# Side-chain replacements in a nanobody against a copper chaperone

The starting design was a nanobody (VHH) modelled against a copper chaperone from the Bacteroidota/Chlorobiota group, or possibly one domain of it.

Target sequence: MRIALITAVAALLSLASGAQETAKQQPTLVTTTFTVYGNCGTCKKNIERPFKEMRGVEKATWDKKTKQFTITYDPSVLTERRIKEIIAEQGYDTDDVKASDEAYGKLPKCCRYRDGNSHDEH

Starting nanobody: QVQLQESGGGLVQPGGSLRLSCAASGRTGSRNTMSWFRQAPGKEREFVATASSSSDIIFYADSVQGRFTVSRDNAKNTVYLQMNSLKPEDTAVYYCAIRVFEDGVPSQQYWGQGTQVTVSS

The predicted pose of the binder on its target:
Amino acid sequence: MRIALITAVAALLSLASGAQETAKQQPTLVTTTFTVYGNCGTCKKNIERPFKEMRGVEKATWDKKTKQFTITYDPSVLTERRIKEIIAEQGYDTDDVKASDEAYGKLPKCCRYRDGNSHDEH
Amino acid sequence: QVQLQESGGGLVQPGGSLRLSCAASGRTGSRNTMSWFRQAPGKEREFVATASSSSDIIFYADSVQGRFTVSRDNAKNTVYLQMNSLKPEDTAVYYCAIRVFEDGVPSQQYWGQGTQVTVSS
Repeated sequence: MRIALITAVAALLSLASGAQETAKQQPTLVTTTFTVYGNCGTCKKNIERPFKEMRGVEKATWDKKTKQFTITYDPSVLTERRIKEIIAEQGYDTDDVKASDEAYGKLPKCCRYRDGNSHDEH
Repeated sequence: QVQLQESGGGLVQPGGSLRLSCAASGRTGSRNTMSWFRQAPGKEREFVATASSSSDIIFYADSVQGRFTVSRDNAKNTVYLQMNSLKPEDTAVYYCAIRVFEDGVPSQQYWGQGTQVTVSS
């Protein structure tokens, strides 16, 4: 193929240089959903707060009615286990990581989700 | 892949009882959590109850606490929901879900097709 457009060659070189430098730095994000056992709107704020502006987290939301926590994150920066540990440090149980009694005990009365289960303590 | 099959739904009078079952098959692993959700027409799906395979995580929604009991048979990978003192507001499609845990990978949740529970005079 014979190229007859000499002035177009400079523009093509500029585009090729730009594309060459950006292709290897894009993170692969994952989205996962798991249950967090809060009960109210204050719980929503507390559960979501550690992930606001956290490096490697694009979005984190908790739904009070379904109790589902959805997070989009960079798995090279965070693991699902570490995310659950951060939530447990706020006093909230997840499917497989429980908050300490100390962290839970600091929650306001309206957020005392374990008290609804206390009558069946077996 | 994990497949879930709910059963035990039906029509019941207020104050009555039903027992739901959900059997999981496929790659359920040794660590998982099985949960019940429900969805009434025109409403968002809501959490009902959960039980982990280790039974150290058992929770109920406030609206069902004291009336519903979740239990498991781990040998059969089956979760049950005993529903007592049923009210018209318990009318919904009840969904089973399972979340399977493997070290080093994000966990994934699977859903059943649902079973209808209708509580009416």

Numbering runs sequentially along each chain and follows no antibody scheme. The nanobody sat with framework Phe47 and CDR2 residues Thr50, Ile57 and Phe59 around target Tyr37. Its Arg31 and Arg99 formed salt bridges with target Asp96 and Asp95, respectively, and its Phe101 lay against both aspartates. In CDR3, Ser107 hydrogen-bonded to Glu80 on a target helix.

All structures and outcomes here were computed, with each gain or loss judged from a predicted interface and none from an experiment.

## S107N

The first mutant, S107N in CDR3, gave a predicted loss. Serine had held target Glu80 through both backbone and side chain. The asparagine mutant could not be placed reliably on the target, so its contacts offered no explanation. The starting design was retained.

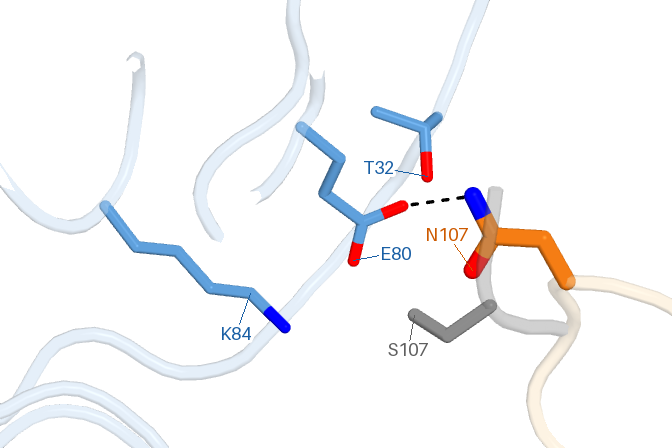
S107N is shown near target Thr32, Glu80 and Lys84, with the old side chain gray, the new one orange and target residues blue. Here and below, any dashes link polar atoms that lie close in one sampled model; the discussion ignores those that don't recur across predictions.

## F59Y and F101H

Together, F59Y in CDR2 and F101H in CDR3 brought a predicted gain, and both were carried forward. Tyr59 kept the ring contacts with target Tyr37, Asp93 and Tyr113, reached Arg114 and added a hydrogen bond to Asp93. His101 still lay against target Asp95 and Asp96 and now hydrogen-bonded to the latter. Rings able to donate a hydrogen bond may suit this acidic loop, though neither replacement could be credited alone.

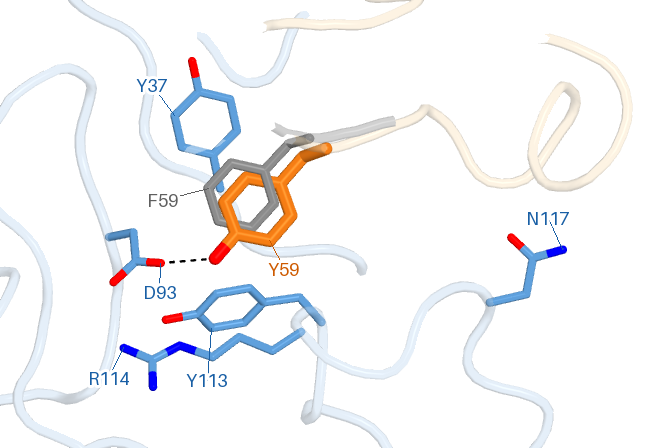
F59Y is shown among target Tyr37, Asp93, Tyr113, Arg114 and Asn117.

## T33Q

A large predicted loss followed T33Q in CDR1, so threonine stayed. Gln33 still touched target Asp95 but lacked threonine's hydrogen bond to its backbone. Binder Glu46 also lost contact with target Lys65, as did binder His101 with Asp95. The longer side chain probably fitted poorly so close to the target's main chain.

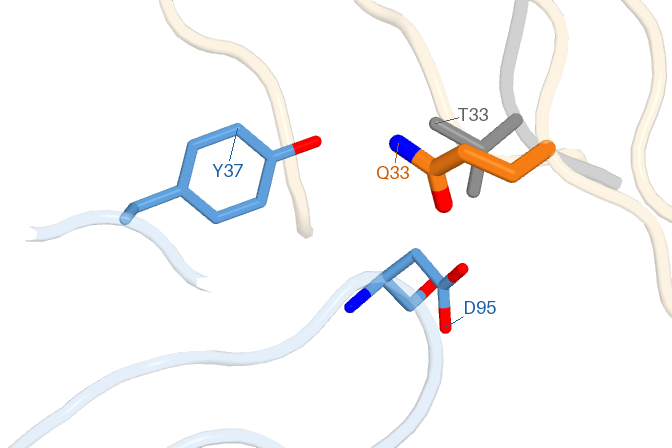
T33Q appears beside target Tyr37 and Asp95.

## I58H and R99N

The mutant combining I58H in CDR2 with R99N in CDR3 showed a predicted gain and became the best design so far. Position 58 had no lasting target contact before or after. Arg99 had bonded to the backbone of target Thr33, rested on Phe34 and paired with Asp95, whereas Asn99 only grazed Thr35 and Asp95.

The nanobody shifted, gaining a hydrogen bond from its Ser107 to target Lys84 and giving up some CDR2 contacts with target Tyr37, Lys98 and Arg114. Removing the bulky arginine may have let it settle differently, but the two replacements were not separated.

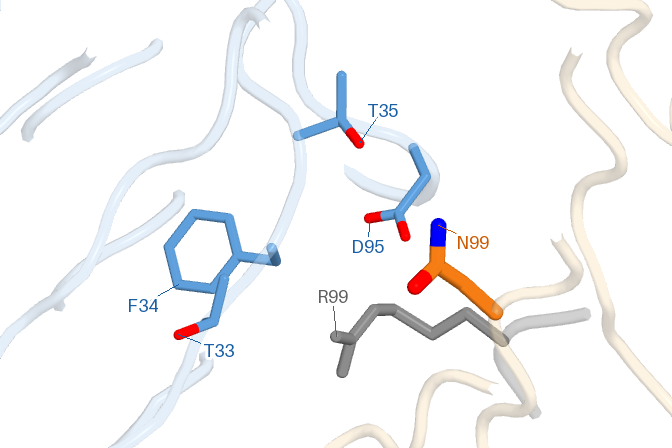
R99N is drawn with target Thr33, Phe34, Thr35 and Asp95.

## S55K

With S55K in CDR2, the prediction was essentially unchanged, and the replacement was not kept. The pose moved, but neither serine nor lysine engaged the target consistently, suggesting that the added charge had no dependable partner.

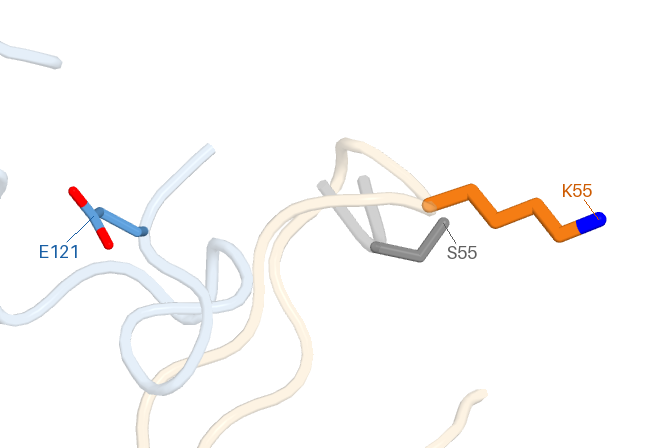
S55K is shown with target Glu121.

## S107T

S107T in CDR3 produced a predicted gain and was adopted. Threonine preserved the hydrogen bonds to target Glu80 and Lys84 and added contact with Phe34. Elsewhere, binder Asn99 gained hydrogen bonds to target Thr35 and Asp95. Unlike asparagine, threonine retains serine's short reach and hydroxyl, and its extra methyl group may have helped seat the loop.

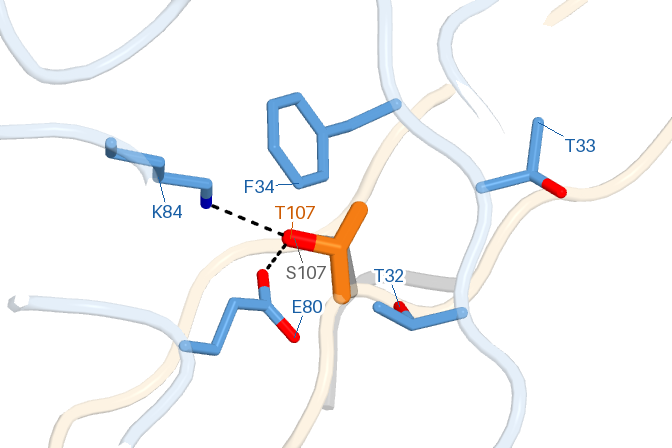
S107T appears with target Thr32, Thr33, Phe34, Glu80 and Lys84.

## Y59R and P106Y

Pairing Y59R in CDR2 with P106Y in CDR3 led to a predicted loss, and both were dropped. Arg59 formed a salt bridge with target Asp93, but it lost Tyr113 and brought positive charge close to Arg114. Tyr106 rested on target Val30, whereas proline had only brushed Thr32 and Glu80. Charge repulsion, the missing ring at 59 or the loss of proline's rigidity could each have outweighed the new contacts.

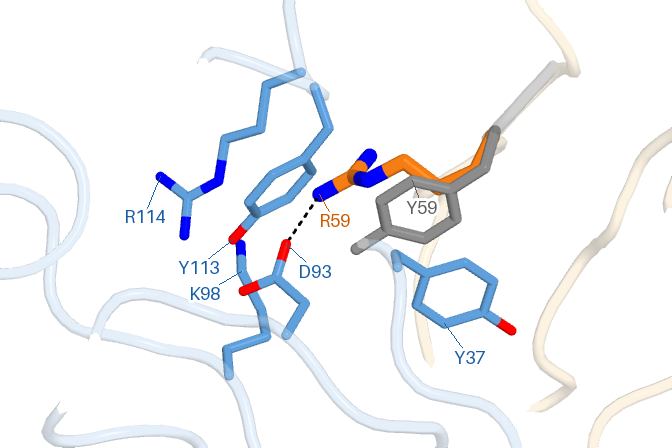
Y59R is drawn among target Tyr37, Asp93, Lys98, Tyr113 and Arg114.

## S35N and T107Q

For S35N in CDR1 with T107Q in CDR3, the predicted loss was large, and neither was kept. Binder position 35 made only glancing contact with target Tyr37 in either form. Gln107 gave up target Phe34, Glu80 and Lys84 and merely skimmed Asp95, while binder Asn99 lost its bond to target Thr35. The result echoed S107N and suggested that amides suit position 107 poorly, although S35N may have contributed.

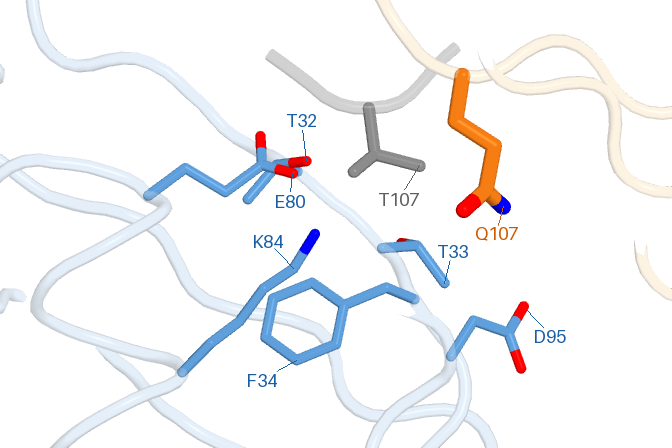
T107Q is shown with target Thr32, Thr33, Phe34, Glu80, Lys84 and Asp95.

## V105T

The CDR3 replacement V105T made no appreciable predicted difference, so valine remained. These similarly shaped side chains both lay at the fringe of target Glu80. A hydrogen bond appeared between binder Tyr59 and target Lys98, without evident benefit.

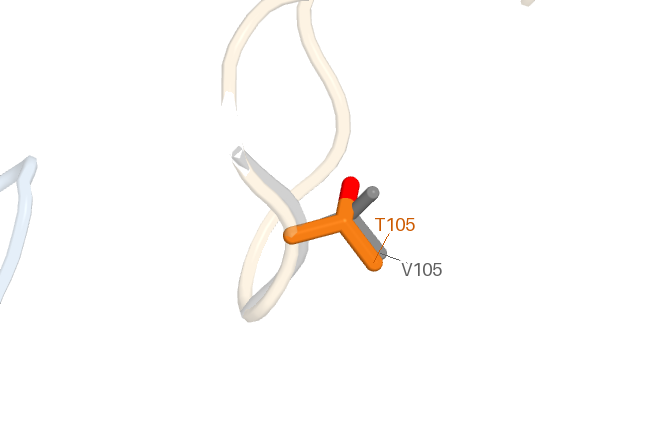
V105T is shown with no target residue near enough to be drawn.

## Q109N

Q109N in CDR3 resulted in a predicted loss and was set aside. Gln109 had hydrogen-bonded to Gln68 on a target strand. Asparagine, one methylene shorter, apparently could not span that gap and only brushed target Thr33. Binder Asn99 also lost its bond to target Thr35, and a new bond from binder Tyr59 to target Lys98 did not compensate.

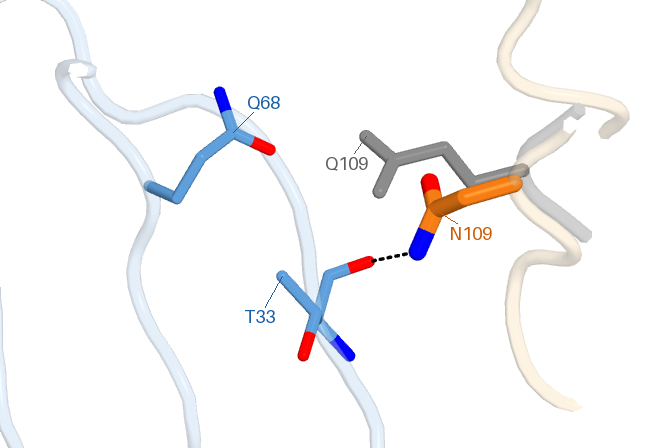
Q109N appears beside target Thr33 and Gln68.

## H101D

The H101D mutant in CDR3 came out as a predicted loss, leaving histidine in place. His101 had lain against target Asp95 and Asp96. Asp101 found a salt bridge with target Lys84, but it sat near the negative charges of Glu80, Asp95 and Asp96, and repulsion probably dominated. The bond from binder Asn99 to target Thr35 disappeared too.

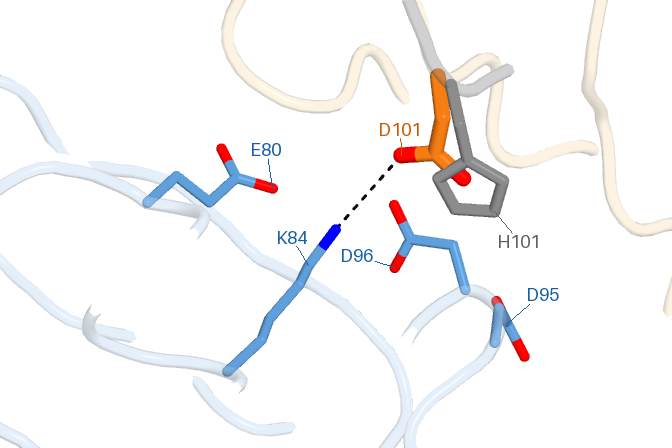
H101D is drawn among target Glu80, Lys84, Asp95 and Asp96.

## T50D

A predicted gain came with T50D in CDR2, which joined the best design so far. Like threonine, aspartate touched target Tyr37 and hydrogen-bonded to it. Binder Thr33 regained its bond to the backbone of target Asp95 and binder Pro106 settled against target Val30, although binder Asn99 lost its bond to target Thr35. A carboxylate may accept the tyrosine's hydrogen bond more effectively, but the local contacts alone did not explain the gain.

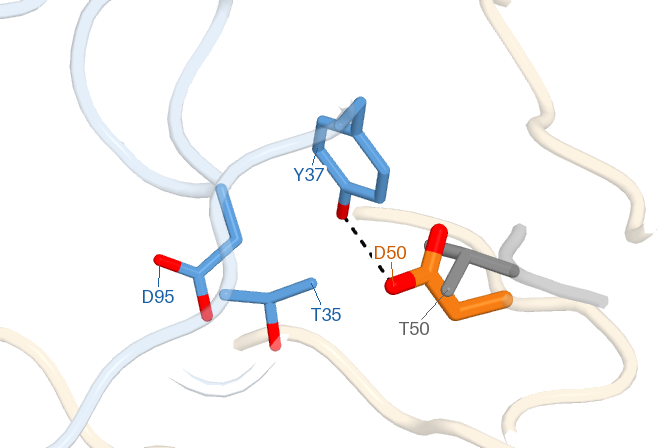
T50D is shown near target Thr35, Tyr37 and Asp95.

## Y59F and T107S

Restoring two starting residues, through Y59F and T107S, caused a large predicted loss, and the mutant was discarded. Phe59 kept the ring contacts but could not hydrogen-bond to target Asp93. Ser107 held target Glu80 but no longer bonded to Lys84. Both missing bonds plausibly mattered, in unknown proportions.

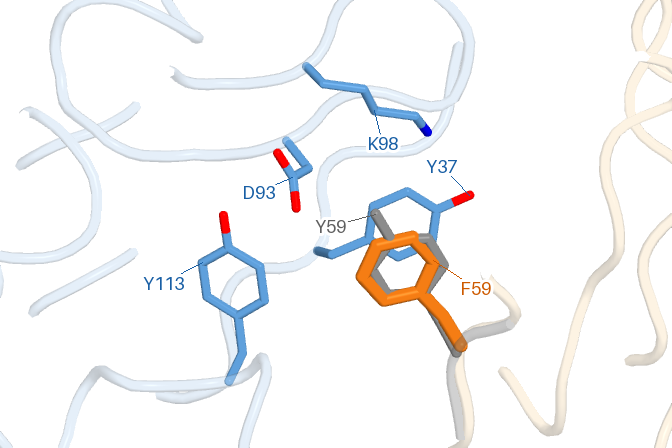
Y59F appears with target Tyr37, Asp93, Lys98 and Tyr113.

## Y59M and Q109L

Y59M with Q109L gave a large predicted loss, and neither went forward. Met59 touched target Tyr37 and Tyr113 but lost Asp93. Leu109, with no polar group in its side chain, could not keep the bond to target Gln68. Binder His101 also lost contact with target Asp95. A new backbone bond from binder Thr107 to target Thr32 apparently did not offset these changes.

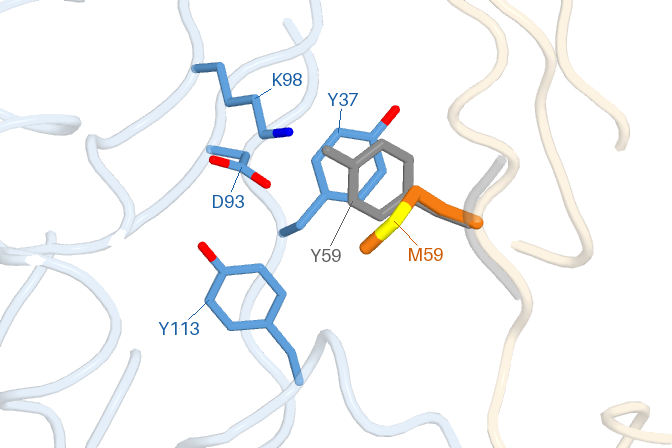
Y59M is drawn beside target Tyr37, Asp93, Lys98 and Tyr113.

## Y59L

On its own, Y59L brought a large predicted loss, so tyrosine was retained. No trustworthy pose emerged from which to read new contacts. Leucine lacks both the ring that lay against target Tyr37 and Tyr113 and the hydroxyl that bonded to Asp93, which may explain the result.

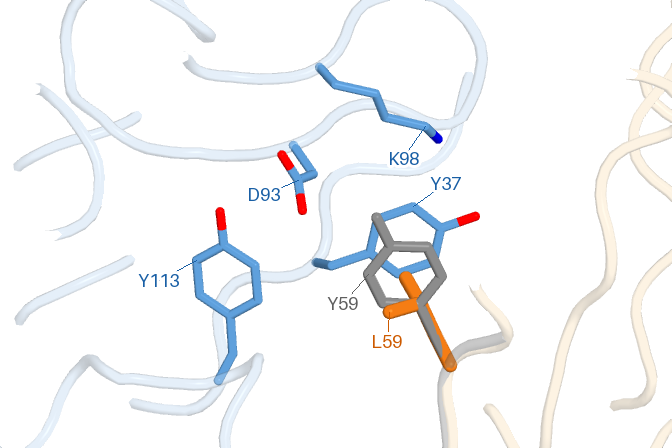
Y59L is laid onto the earlier design's pose, with target Tyr37, Asp93, Lys98 and Tyr113.

## The resulting design

The best design overall carried T50D, I58H, F59Y, R99N, F101H and S107T. It showed a large predicted gain over the start, and its interface was modelled with confidence.

Final nanobody: QVQLQESGGGLVQPGGSLRLSCAASGRTGSRNTMSWFRQAPGKEREFVADASSSSDIHYYADSVQGRFTVSRDNAKNTVYLQMNSLKPEDTAVYYCAINVHEDGVPTQQYWGQGTQVTVSS

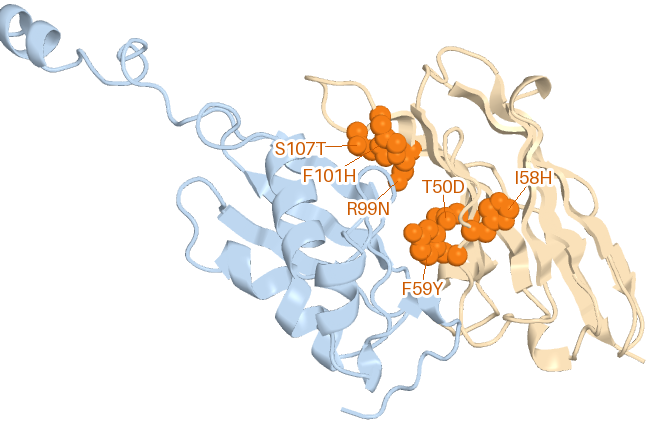
The whole final complex is shown with the target pale blue, the binder pale orange and side chains that differ from the start as orange spheres.

## What this target wants from a binder

Around target Tyr37, the predictions favored aromatic packing combined with hydrogen bonds. Binder Phe47 lay against that tyrosine and Asp50 bonded to it, while Tyr59 joined ring contacts to a bond with target Asp93. Every mutant that removed Tyr59 showed a predicted loss. Framework Phe37, Glu44, Glu46 and Phe47 covered target Lys65 to Gln68, though they were never varied.

At target Asp95 and Asp96, the favored design presented positive or neutral polar partners: Arg31, a compact Thr33, Asn99 and His101. Further along CDR3, the predictions preferred threonine at 107 for target Glu80 and Lys84, and glutamine at 109 to reach target Gln68.

They disfavored an acid at binder position 101, amides at 107, a longer side chain at 33 and a shorter or nonpolar one at 109, with some of that evidence coming from paired replacements. Changes at peripheral positions 55 and 105 made little difference, and neither mutant that gained a salt bridge beside like charges was predicted to bind better.